# Nanobody side chains at the surface of an RNA-binding protein

An arginine near the start of the target chain, flanked by the binder's acidic side chains, is the most distinctive residue of this site. The target is an RNA-binding protein, possibly a single domain of it, and the binder is a nanobody. Every structure and binding effect here is inferred by computation, and none is observed.

Target sequence: MTERVLQVAVEQQYFHAMLSGEKTEEYREANQYWTRRLDGREFDKVVITLGYPSKTDMKRRLEMPFTGISRKTIRHPHFGEKDLEVFAINIAPREQWTHDPALTHKKA

Starting nanobody: DVQLVESGGGLVQPGGSLRLSCAASGDTSGIYYMGWYRQAPGKQRELVATILGRTGTRYADSVKGRFTISRDNAKNTVYLQMNSLRPEDTAVYYCNAETYLSDVELERYWGQGTLVTVSS

Co-folded model of the target and the binder:
């Protein structure tokens, strides 16, 4: 059995916002680097990591079905930038997650 | 393409031991991570142990000191020695291997699983 997995790292505030359900999309700039990796691509799973944890640190990982990537335009006011095109990686609803770090702490 | 075949599961009494094996075949040259997961009924699949290279072993806290992962590089086989088994270790055990296709894409392989039942 084989799965294709998109794995991306995020900072703490975004990781926690996904846990709370406030954040339903994760953005990457639609530059040449991300276009090669994301444009027109399909995956089986998305893994979100808090930074770059070891493989055994299951508290710092979310895993969910891949449910799509869309293109969006956003604005960067802090740098006087023009509108920025991004890939928006969909964050599946928490009830659909295949790994939820809150469940790894239950005592036997 | 990679195929993983687990063996060594069975019924054992509490305090007993089992040794699981996972044989990898196919295009194994790109595999650096192999490991064991387990899934009990109604629970999410959880990591048990991983091995990177020959000596880069890591364990879930629930199995430290009782389980040992090892690798025979000549045979592309990974082992899980399970000692001091408890009823809570009852699960289907899955072998896993991973290959990076890019810095953000993994190809993840799973075996069919082997059942371990720990019961009086």
């Amino acid at each position: 059995m084989t799965e294709r997995v998109l794995q991306v790292a995020v900072e703490q505030q975004y990781f926690h916002a996904m846990l709370s359900g406030e954040k339903t999309e994760e953005y990457r700039e639609a530059n040449q680097y991300w276009t090669r990796r994301l444009d027109g691509r399909e995956f089986d799973k998305v893994v979100i990591t808090l930074g770059y944890p070891s493989k055994t640190d299951m508290k710092r990982r979310l895993e969910m079905p891949f449910t799509g990537i869309s293109r969006k335009t956003i604005r960067h006011p802090h740098f006087g930038e023009k509108d920025l095109e991004v890939f928006a990686i969909n964050i599946a609803p928490r009830e659909q997650w295949t790994h939820d770090p809150a469940l790894t702490h239950k005592k036997a | 393409d990679v195929q993983l075949v687990e063996s060594g599961g069975g019924l054992v009494q509490p305090g007993g031991s089992l040794r699981l094996s996972c044989a990898a075949s196919g295009d194994t040259s790109g595999i650096y991570y192999m490991g064991w997961y387990r899934q009990a009924p109604g629970k999410q699949r959880e990591l048990v142990a991983t091995i990177l290279g020959r000596t880069g072993t890591r364990y879930a806290d629930s199995v430290k000191g009782r389980f040992t992962i090892s690798r025979d590089n000549a045979k592309n086989t990974v082992y899980l020695q399970m000692n001091s088994l408890r009823p809570e270790d009852t699960a289907v055990y899955y072998c896993n291997a991973e290959t990076y296709l890019s810095d953000v894409e993994l190809e993840r392989y799973w075996g069919q699983g082997t059942l371990v039942t720990v019961s009086s």

Numbering is sequential along each chain, without an antibody scheme. Target residues are always labelled as such; all others belong to the binder.

The nanobody's CDR3 loop and the adjoining W110 run along the target's first strand, which carries that arginine, target R4. They pair backbone to backbone with target M1, E3, V5 and Q7. Other nanobody residues meet a loop around target K55. Each variant is made from, and compared with, the incumbent: the best design so far.

## CDR3 and the target's first strand

Problem: What follows from Y33S/T50G/L101I/D103S?

Solution: Predicted binding is greatly reduced. S103 keeps a hydrogen bond to target Y33 but lacks aspartate's salt bridge with target R37. I101 leaves target R4, G50 loses a faint contact with target T56, and Q44 loses its hydrogen bond to target H99. S33 hydrogen-bonds to target K55, where tyrosine rested. The missing charge pair is one plausible cause among several.

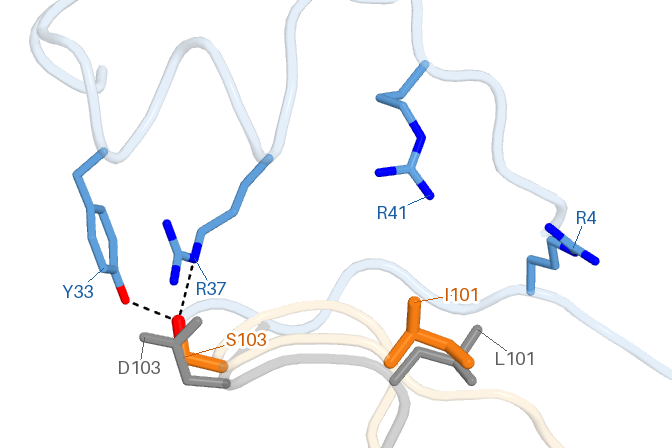
D103S and L101I near target R4, Y33 and R37, with old side chains gray, new ones orange and target residues blue. Dashes in these pictures mark polar contacts in a single prediction; some don't hold up in repeat predictions, and the text doesn't count them.

Problem: How does R108F/Y109G fare in CDR3?

Solution: The predicted effect is strongly negative. No reliable arrangement of the complex emerges, so the new contacts are unknown. R108 forms salt bridges with target E3 and E63, which phenylalanine cannot do. Glycine removes the ring lying against target T2 and may loosen the strand.

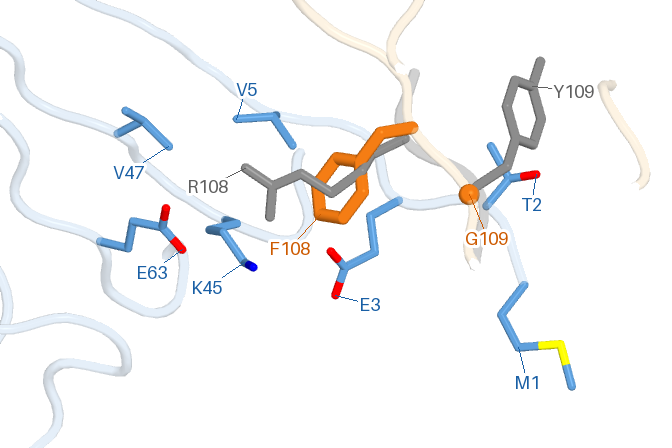
R108F and Y109G with target T2, E3, V5 and E63.

Problem: What does R58E/R108H do?

Solution: The modelled interface deteriorates sharply. H108 retains the backbone pairing and the contact with target V5, but the salt bridges vanish, probably because histidine is shorter and mostly uncharged. In CDR2, E58 exchanges arginine's contact with target S54 for a hydrogen bond to the backbone of target K55. R45 also approaches the like-charged target K45.

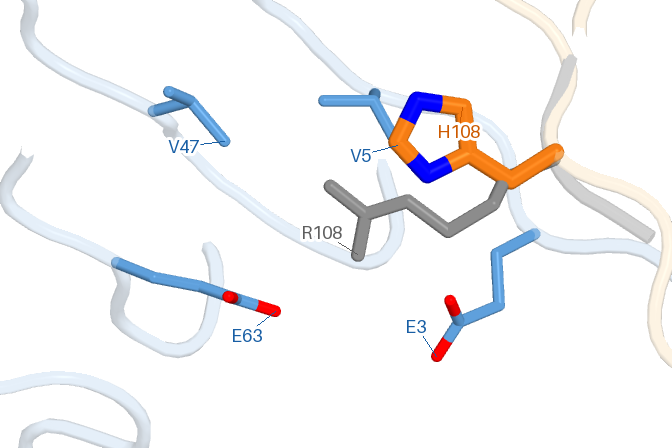
R108H beside target E3, V5 and E63.

Problem: What happens with R58K/L101M/R108K/Y109F?

Solution: These swaps are predicted to diminish binding severely, and the complex cannot be modelled dependably. Lysine keeps the charge at 108 but lacks arginine's broad, flat head, which may be needed to span target E3 and E63. The other swaps could also be responsible.

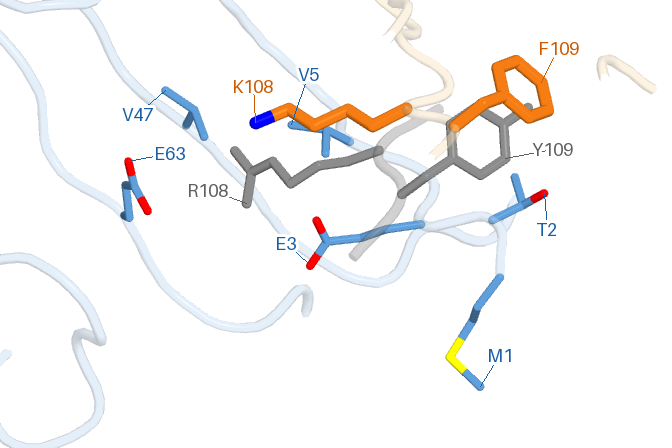
R108K and Y109F near target T2, E3 and E63.

Problem: How does the strand respond to E105Y/L106R?

Solution: Predicted binding is much reduced, again without a trustworthy structure. In the incumbent, E105 pairs with target R4 and R41, while L106 covers target V5 and Q7. Removing an acid and adding a base near those arginines is a likely mismatch.

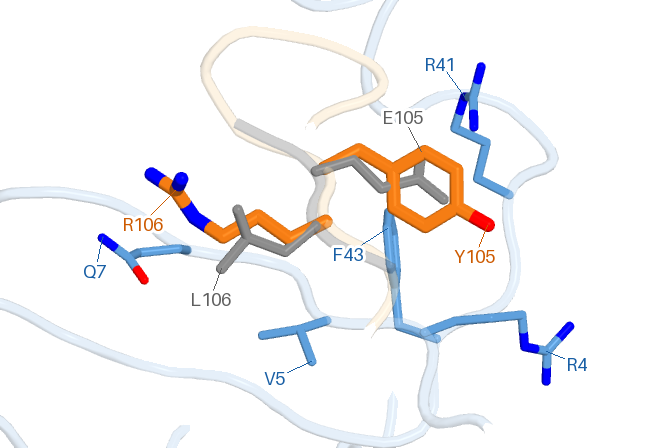
E105Y and L106R with target R4, V5, Q7 and R41.

Problem: What is the effect of R58E/E107L?

Solution: Predicted binding is improved, and this variant becomes the incumbent. L107 gives up glutamate's salt bridge with target R4 and its contact with target T2, and lies against the arginine instead, whose long stem can suit a nonpolar neighbour. E58 again bonds to the backbone of target K55, and L47 gains contact with that lysine. Neither swap is isolated, but R58E's presence here suggests that R108H drove the earlier loss.

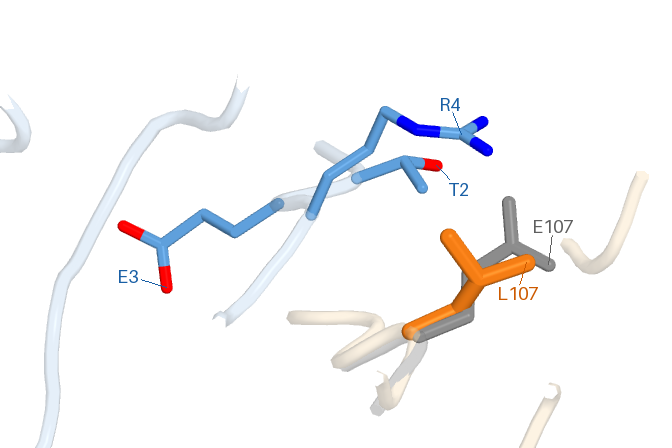
E107L beside target T2, E3 and R4.

Problem: What comes of T28V/L106Y?

Solution: The predicted effect is positive, and both swaps are carried forward. In the incumbent, L106 has steady contact only with target V5. Y106 keeps that backbone pairing and spreads its ring over target V5 and Q7, while E105 and R108 settle against target R4 and E3, respectively. Position 28, in CDR1, makes no lasting contact, so tyrosine is the likelier contributor.

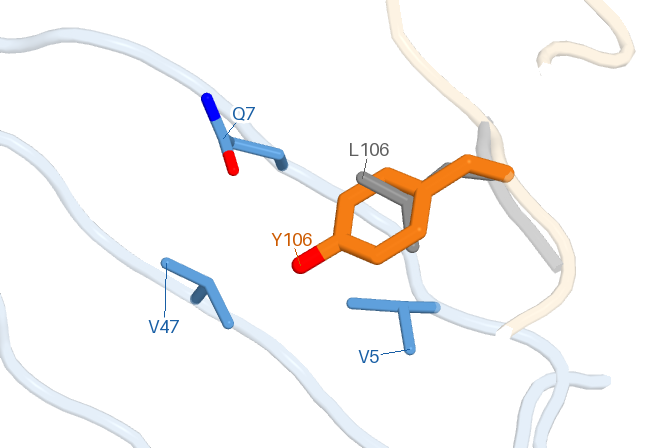
L106Y with target V5, Q7 and V47.

## CDR1, CDR2 and the target's lysine loop

Problem: How does G30S/Y32D/L52G/T55G compare with the incumbent?

Solution: This set is predicted to boost binding and becomes the new incumbent. None of these CDR1 and CDR2 positions holds steady contact with the target, before or after. Y100 gains a hydrogen bond to target K55, perhaps through a shift in the loops, but direct contacts do not explain which swap helps.

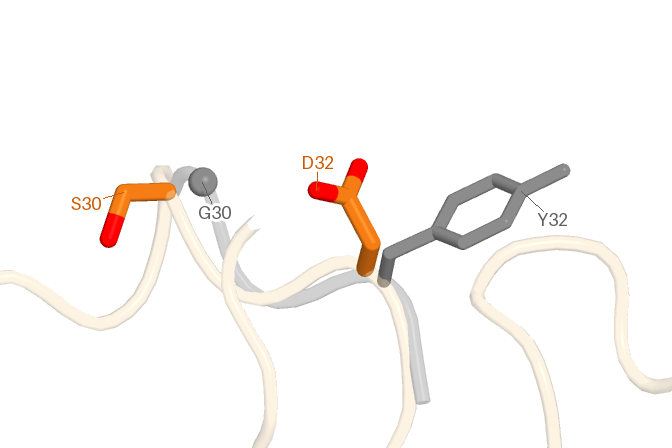
G30S and Y32D, with no target residue close enough to be drawn.

## The target's helix and strand faces

Problem: What does Y59Q/V104T/E105W/L107Q do?

Solution: The modelled interface deteriorates. W105 still lies against target R4 and F43 but cannot form salt bridges with target R4 and R41. The more polar T104 loses valine's contacts with target L6 and W34, and Q107 shifts from target R4 to T2. Q59, like tyrosine, only grazes target T56. New contacts from E58 to that threonine apparently do not compensate.

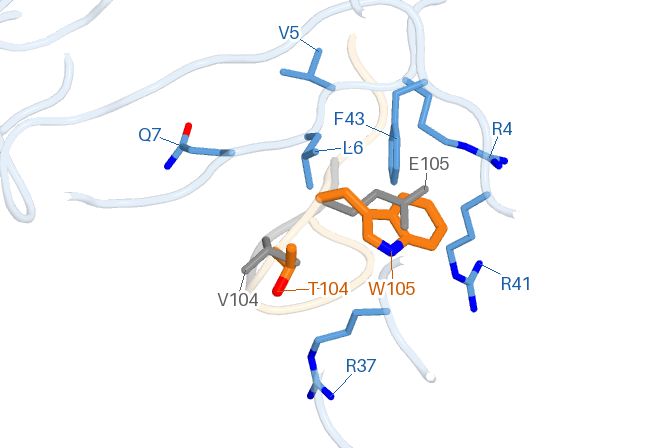
V104T and E105W among target R4, L6, R37, R41 and F43.

Problem: What follows from Y33T/Y100R/D103W/E105Q?

Solution: Predicted binding is reduced. Q105 has nearly glutamate's shape and stays against target R4 and F43, but its salt bridges are gone. W103 forfeits the bonds to target Y33 and R37, and neither T33 nor R100 holds target K55. Stripping acids from such a basic surface is a plausible cause.

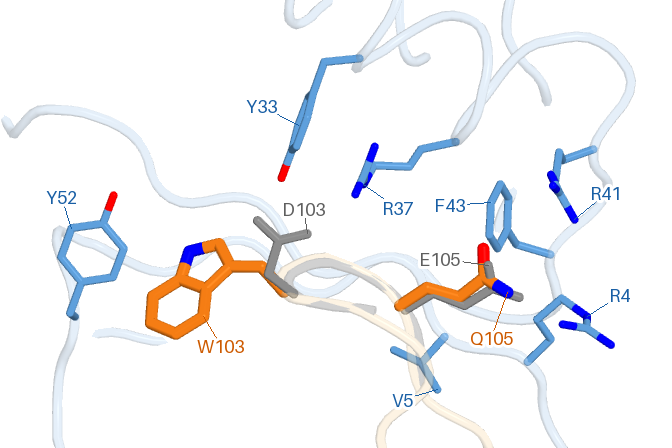
D103W and E105Q near target R4, Y33, R37 and R41.

Problem: How does V104L/R108N fare?

Solution: The predicted effect is negative. L104 stays against target W34 and R37, trading target L6 for target Y33. N108 preserves the backbone pairing but is short and neutral, and the salt bridges with target E3 and E63 disappear. That looks like the greater cost, although L47 also leaves target M58.

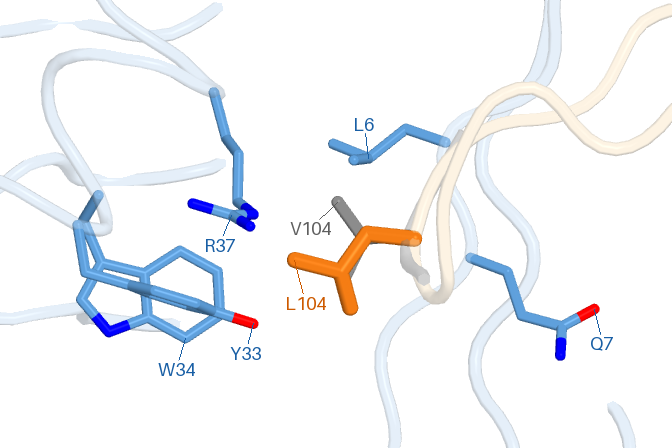
V104L beside target L6, Y33, W34 and R37.

Problem: What happens with Y59F/Y106S/R108I/Y109F?

Solution: The combination is predicted to diminish binding. Backbone pairing survives, but S106 is too small to cover target V5 and Q7, and I108 offers no charge to target E3 and E63. Both phenylalanines keep the contacts of the tyrosines they replace, which points toward 106 and 108.

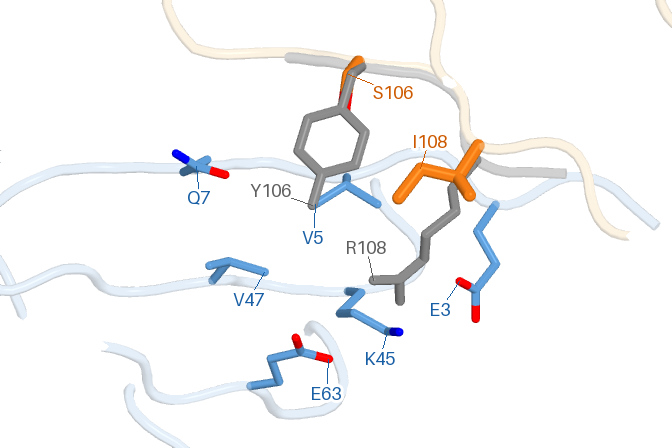
Y106S and R108I with target E3, V5, Q7 and E63.

Problem: What is the result of E105W/R108F?

Solution: The modelled interface deteriorates badly. Both positions lose their salt bridges. W105 finds contacts with target L6, R41 and F43, while F108 keeps only its backbone pairing. Y106 gains a hydrogen bond to target Q7, and Q44 loses one to target H99. Aromatic bulk seems a poor substitute for matched charges here.

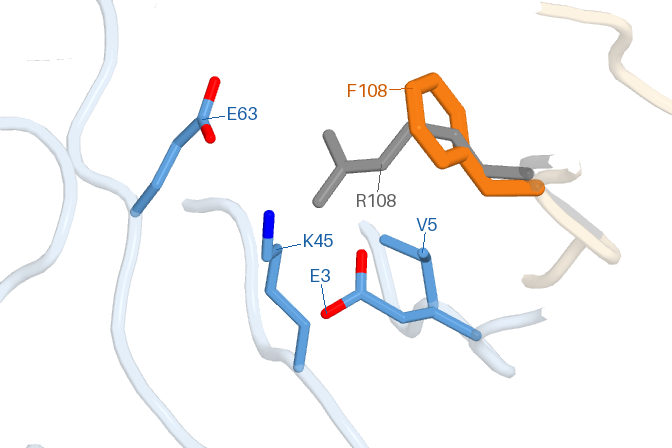
R108F near target E3, V5, K45 and E63.

## Along CDR3 and its neighbouring loops

Problem: How does Y33Q/E98D/L101H/Y109F compare?

Solution: Predicted binding is sharply reduced. D98 keeps the negative charge but loses the salt bridge with target K55, probably because it is one carbon shorter. E58 also lets go of that lysine's backbone. Q33 and F109 retain their predecessors' contacts, and H101 loses only a faint touch on target R4. Position 98 is thus the leading suspect.

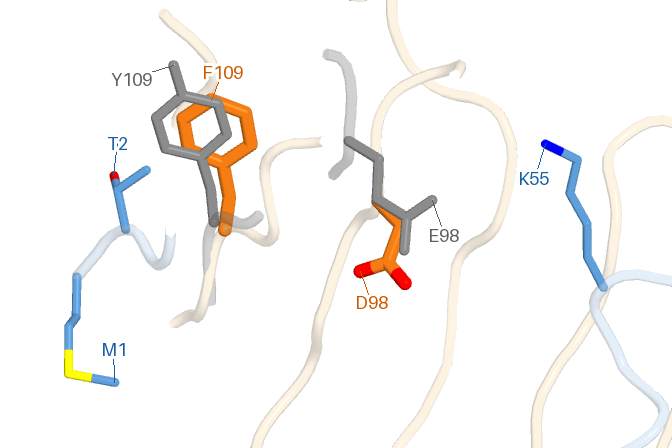
E98D and Y109F with target M1, T2 and K55.

Problem: What does L101Q/Y106W do?

Solution: Its predicted effect is negative. W106 still covers target V5 but hydrogen-bonds to target Q7 instead of lying against it. Q101, like leucine, only brushes target R4, and Y100 loses its bond to target K55. The larger ring may fit less well, though these small changes leave the cause uncertain.

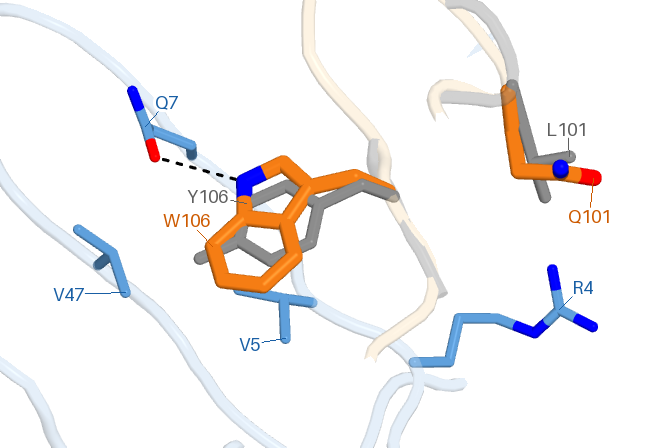
L101Q and Y106W near target R4, V5 and Q7.

Problem: What comes of D103P/Y106S?

Solution: This pair is predicted to diminish binding. Proline cannot reproduce aspartate's hydrogen bond to target Y33 or its salt bridge with target R37. Serine again leaves target V5 and Q7 uncovered, and R108 sits less closely against target E3. Either swap could account for the decline.

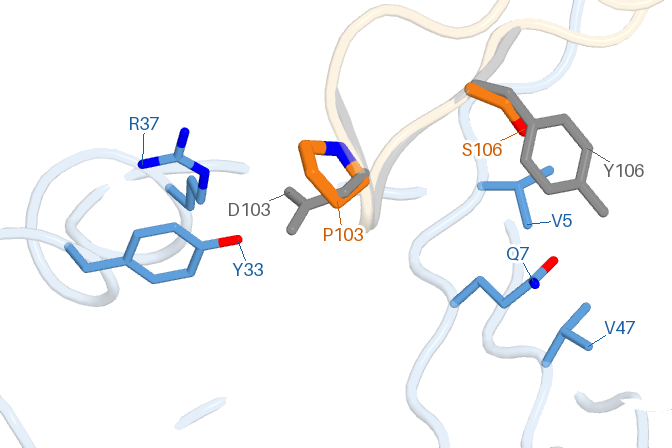
D103P and Y106S with target V5, Q7, Y33 and R37.

Problem: How does the interface respond to Y59I/V104R?

Solution: Predicted binding is essentially unchanged, so the incumbent stays. R104 keeps the backbone pairing with target Q7 and the contacts with target W34 and R37. It loses target L6 but hydrogen-bonds to target Y33. Its long stem may stand in for valine, despite the positive charge nearby. I59 remains only loosely near target T56.

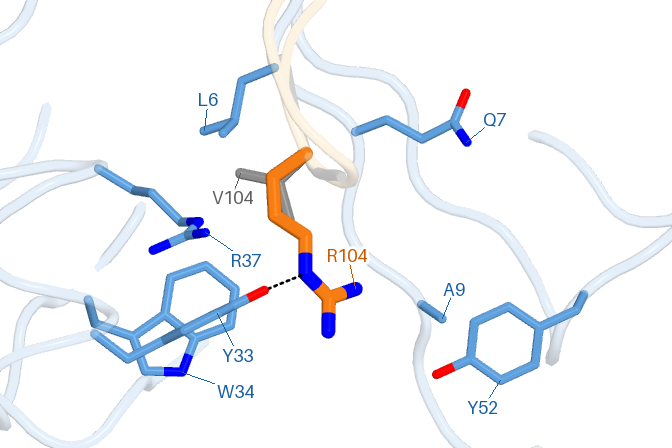
V104R among target L6, Q7, Y33, W34 and R37.

Problem: What is the effect of S29D/R54S?

Solution: The predicted effect is about neutral, and the swaps are not kept. Neither position, in CDR1 and CDR2 respectively, has lasting contact with the target in either form, which fits the lack of response.

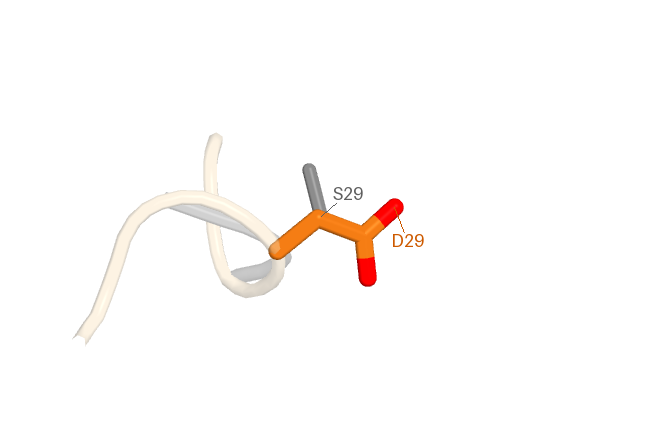
S29D, with no target residue near enough to be drawn.

Problem: What follows from E58Q/Y59F/L101M/V104I?

Solution: The modelled interface holds roughly level, and the incumbent remains. I104 reproduces valine's contacts, while positions 59 and 101 have little contact to lose. Q58 drops the hydrogen bond to the backbone of target K55, and L47 and T50 slip off that lysine, suggesting that these contacts are secondary.

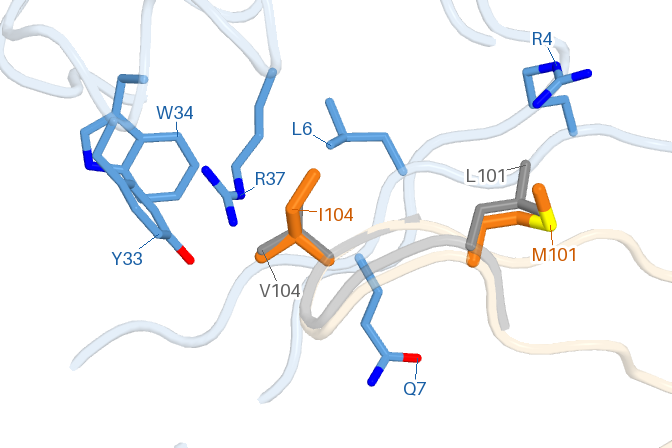
L101M and V104I near target R4, L6, W34 and R37.

## The whole interface

The best design carries T28V/G30S/Y32D/L52G/T55G/R58E/L106Y/E107L. Its interface is modelled with confidence, and its predicted binding is greatly improved over the start.

Final nanobody: DVQLVESGGGLVQPGGSLRLSCAASGDVSSIDYMGWYRQAPGKQRELVATIGGRGGTEYADSVKGRFTISRDNAKNTVYLQMNSLRPEDTAVYYCNAETYLSDVEYLRYWGQGTLVTVSS

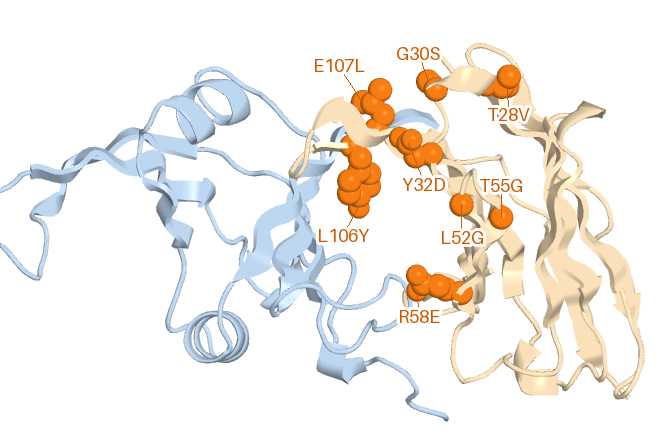
The final complex, with the target pale blue, the binder pale orange and side chains that differ from the start as orange spheres.

The predictions favor a CDR3 that pairs with the target's first strand and matches the charges beside it: R108 for target E3 and E63, E105 for target R4 and R41, and D103 for target R37 and Y33. Glutamate at 98 supplies the reach to target K55. Every variant altering one of these fares worse, though always with other swaps present.

Between the charges, the models favor tyrosine at 106 over target V5 and Q7, and leucine at 107 against target R4. Position 104 accepts valine, isoleucine or even arginine against target W34 and R37. Framework residues Q44, L47 and W110, never swapped, complete the interface, while positions 29, 54 and 59 appear permissive.

The predictions argue against neutralizing the key charges, replacing them with aromatic rings, or shrinking 106 to serine. Even keeping the charge may not suffice, since variants with aspartate at 98 or lysine at 108 fare poorly.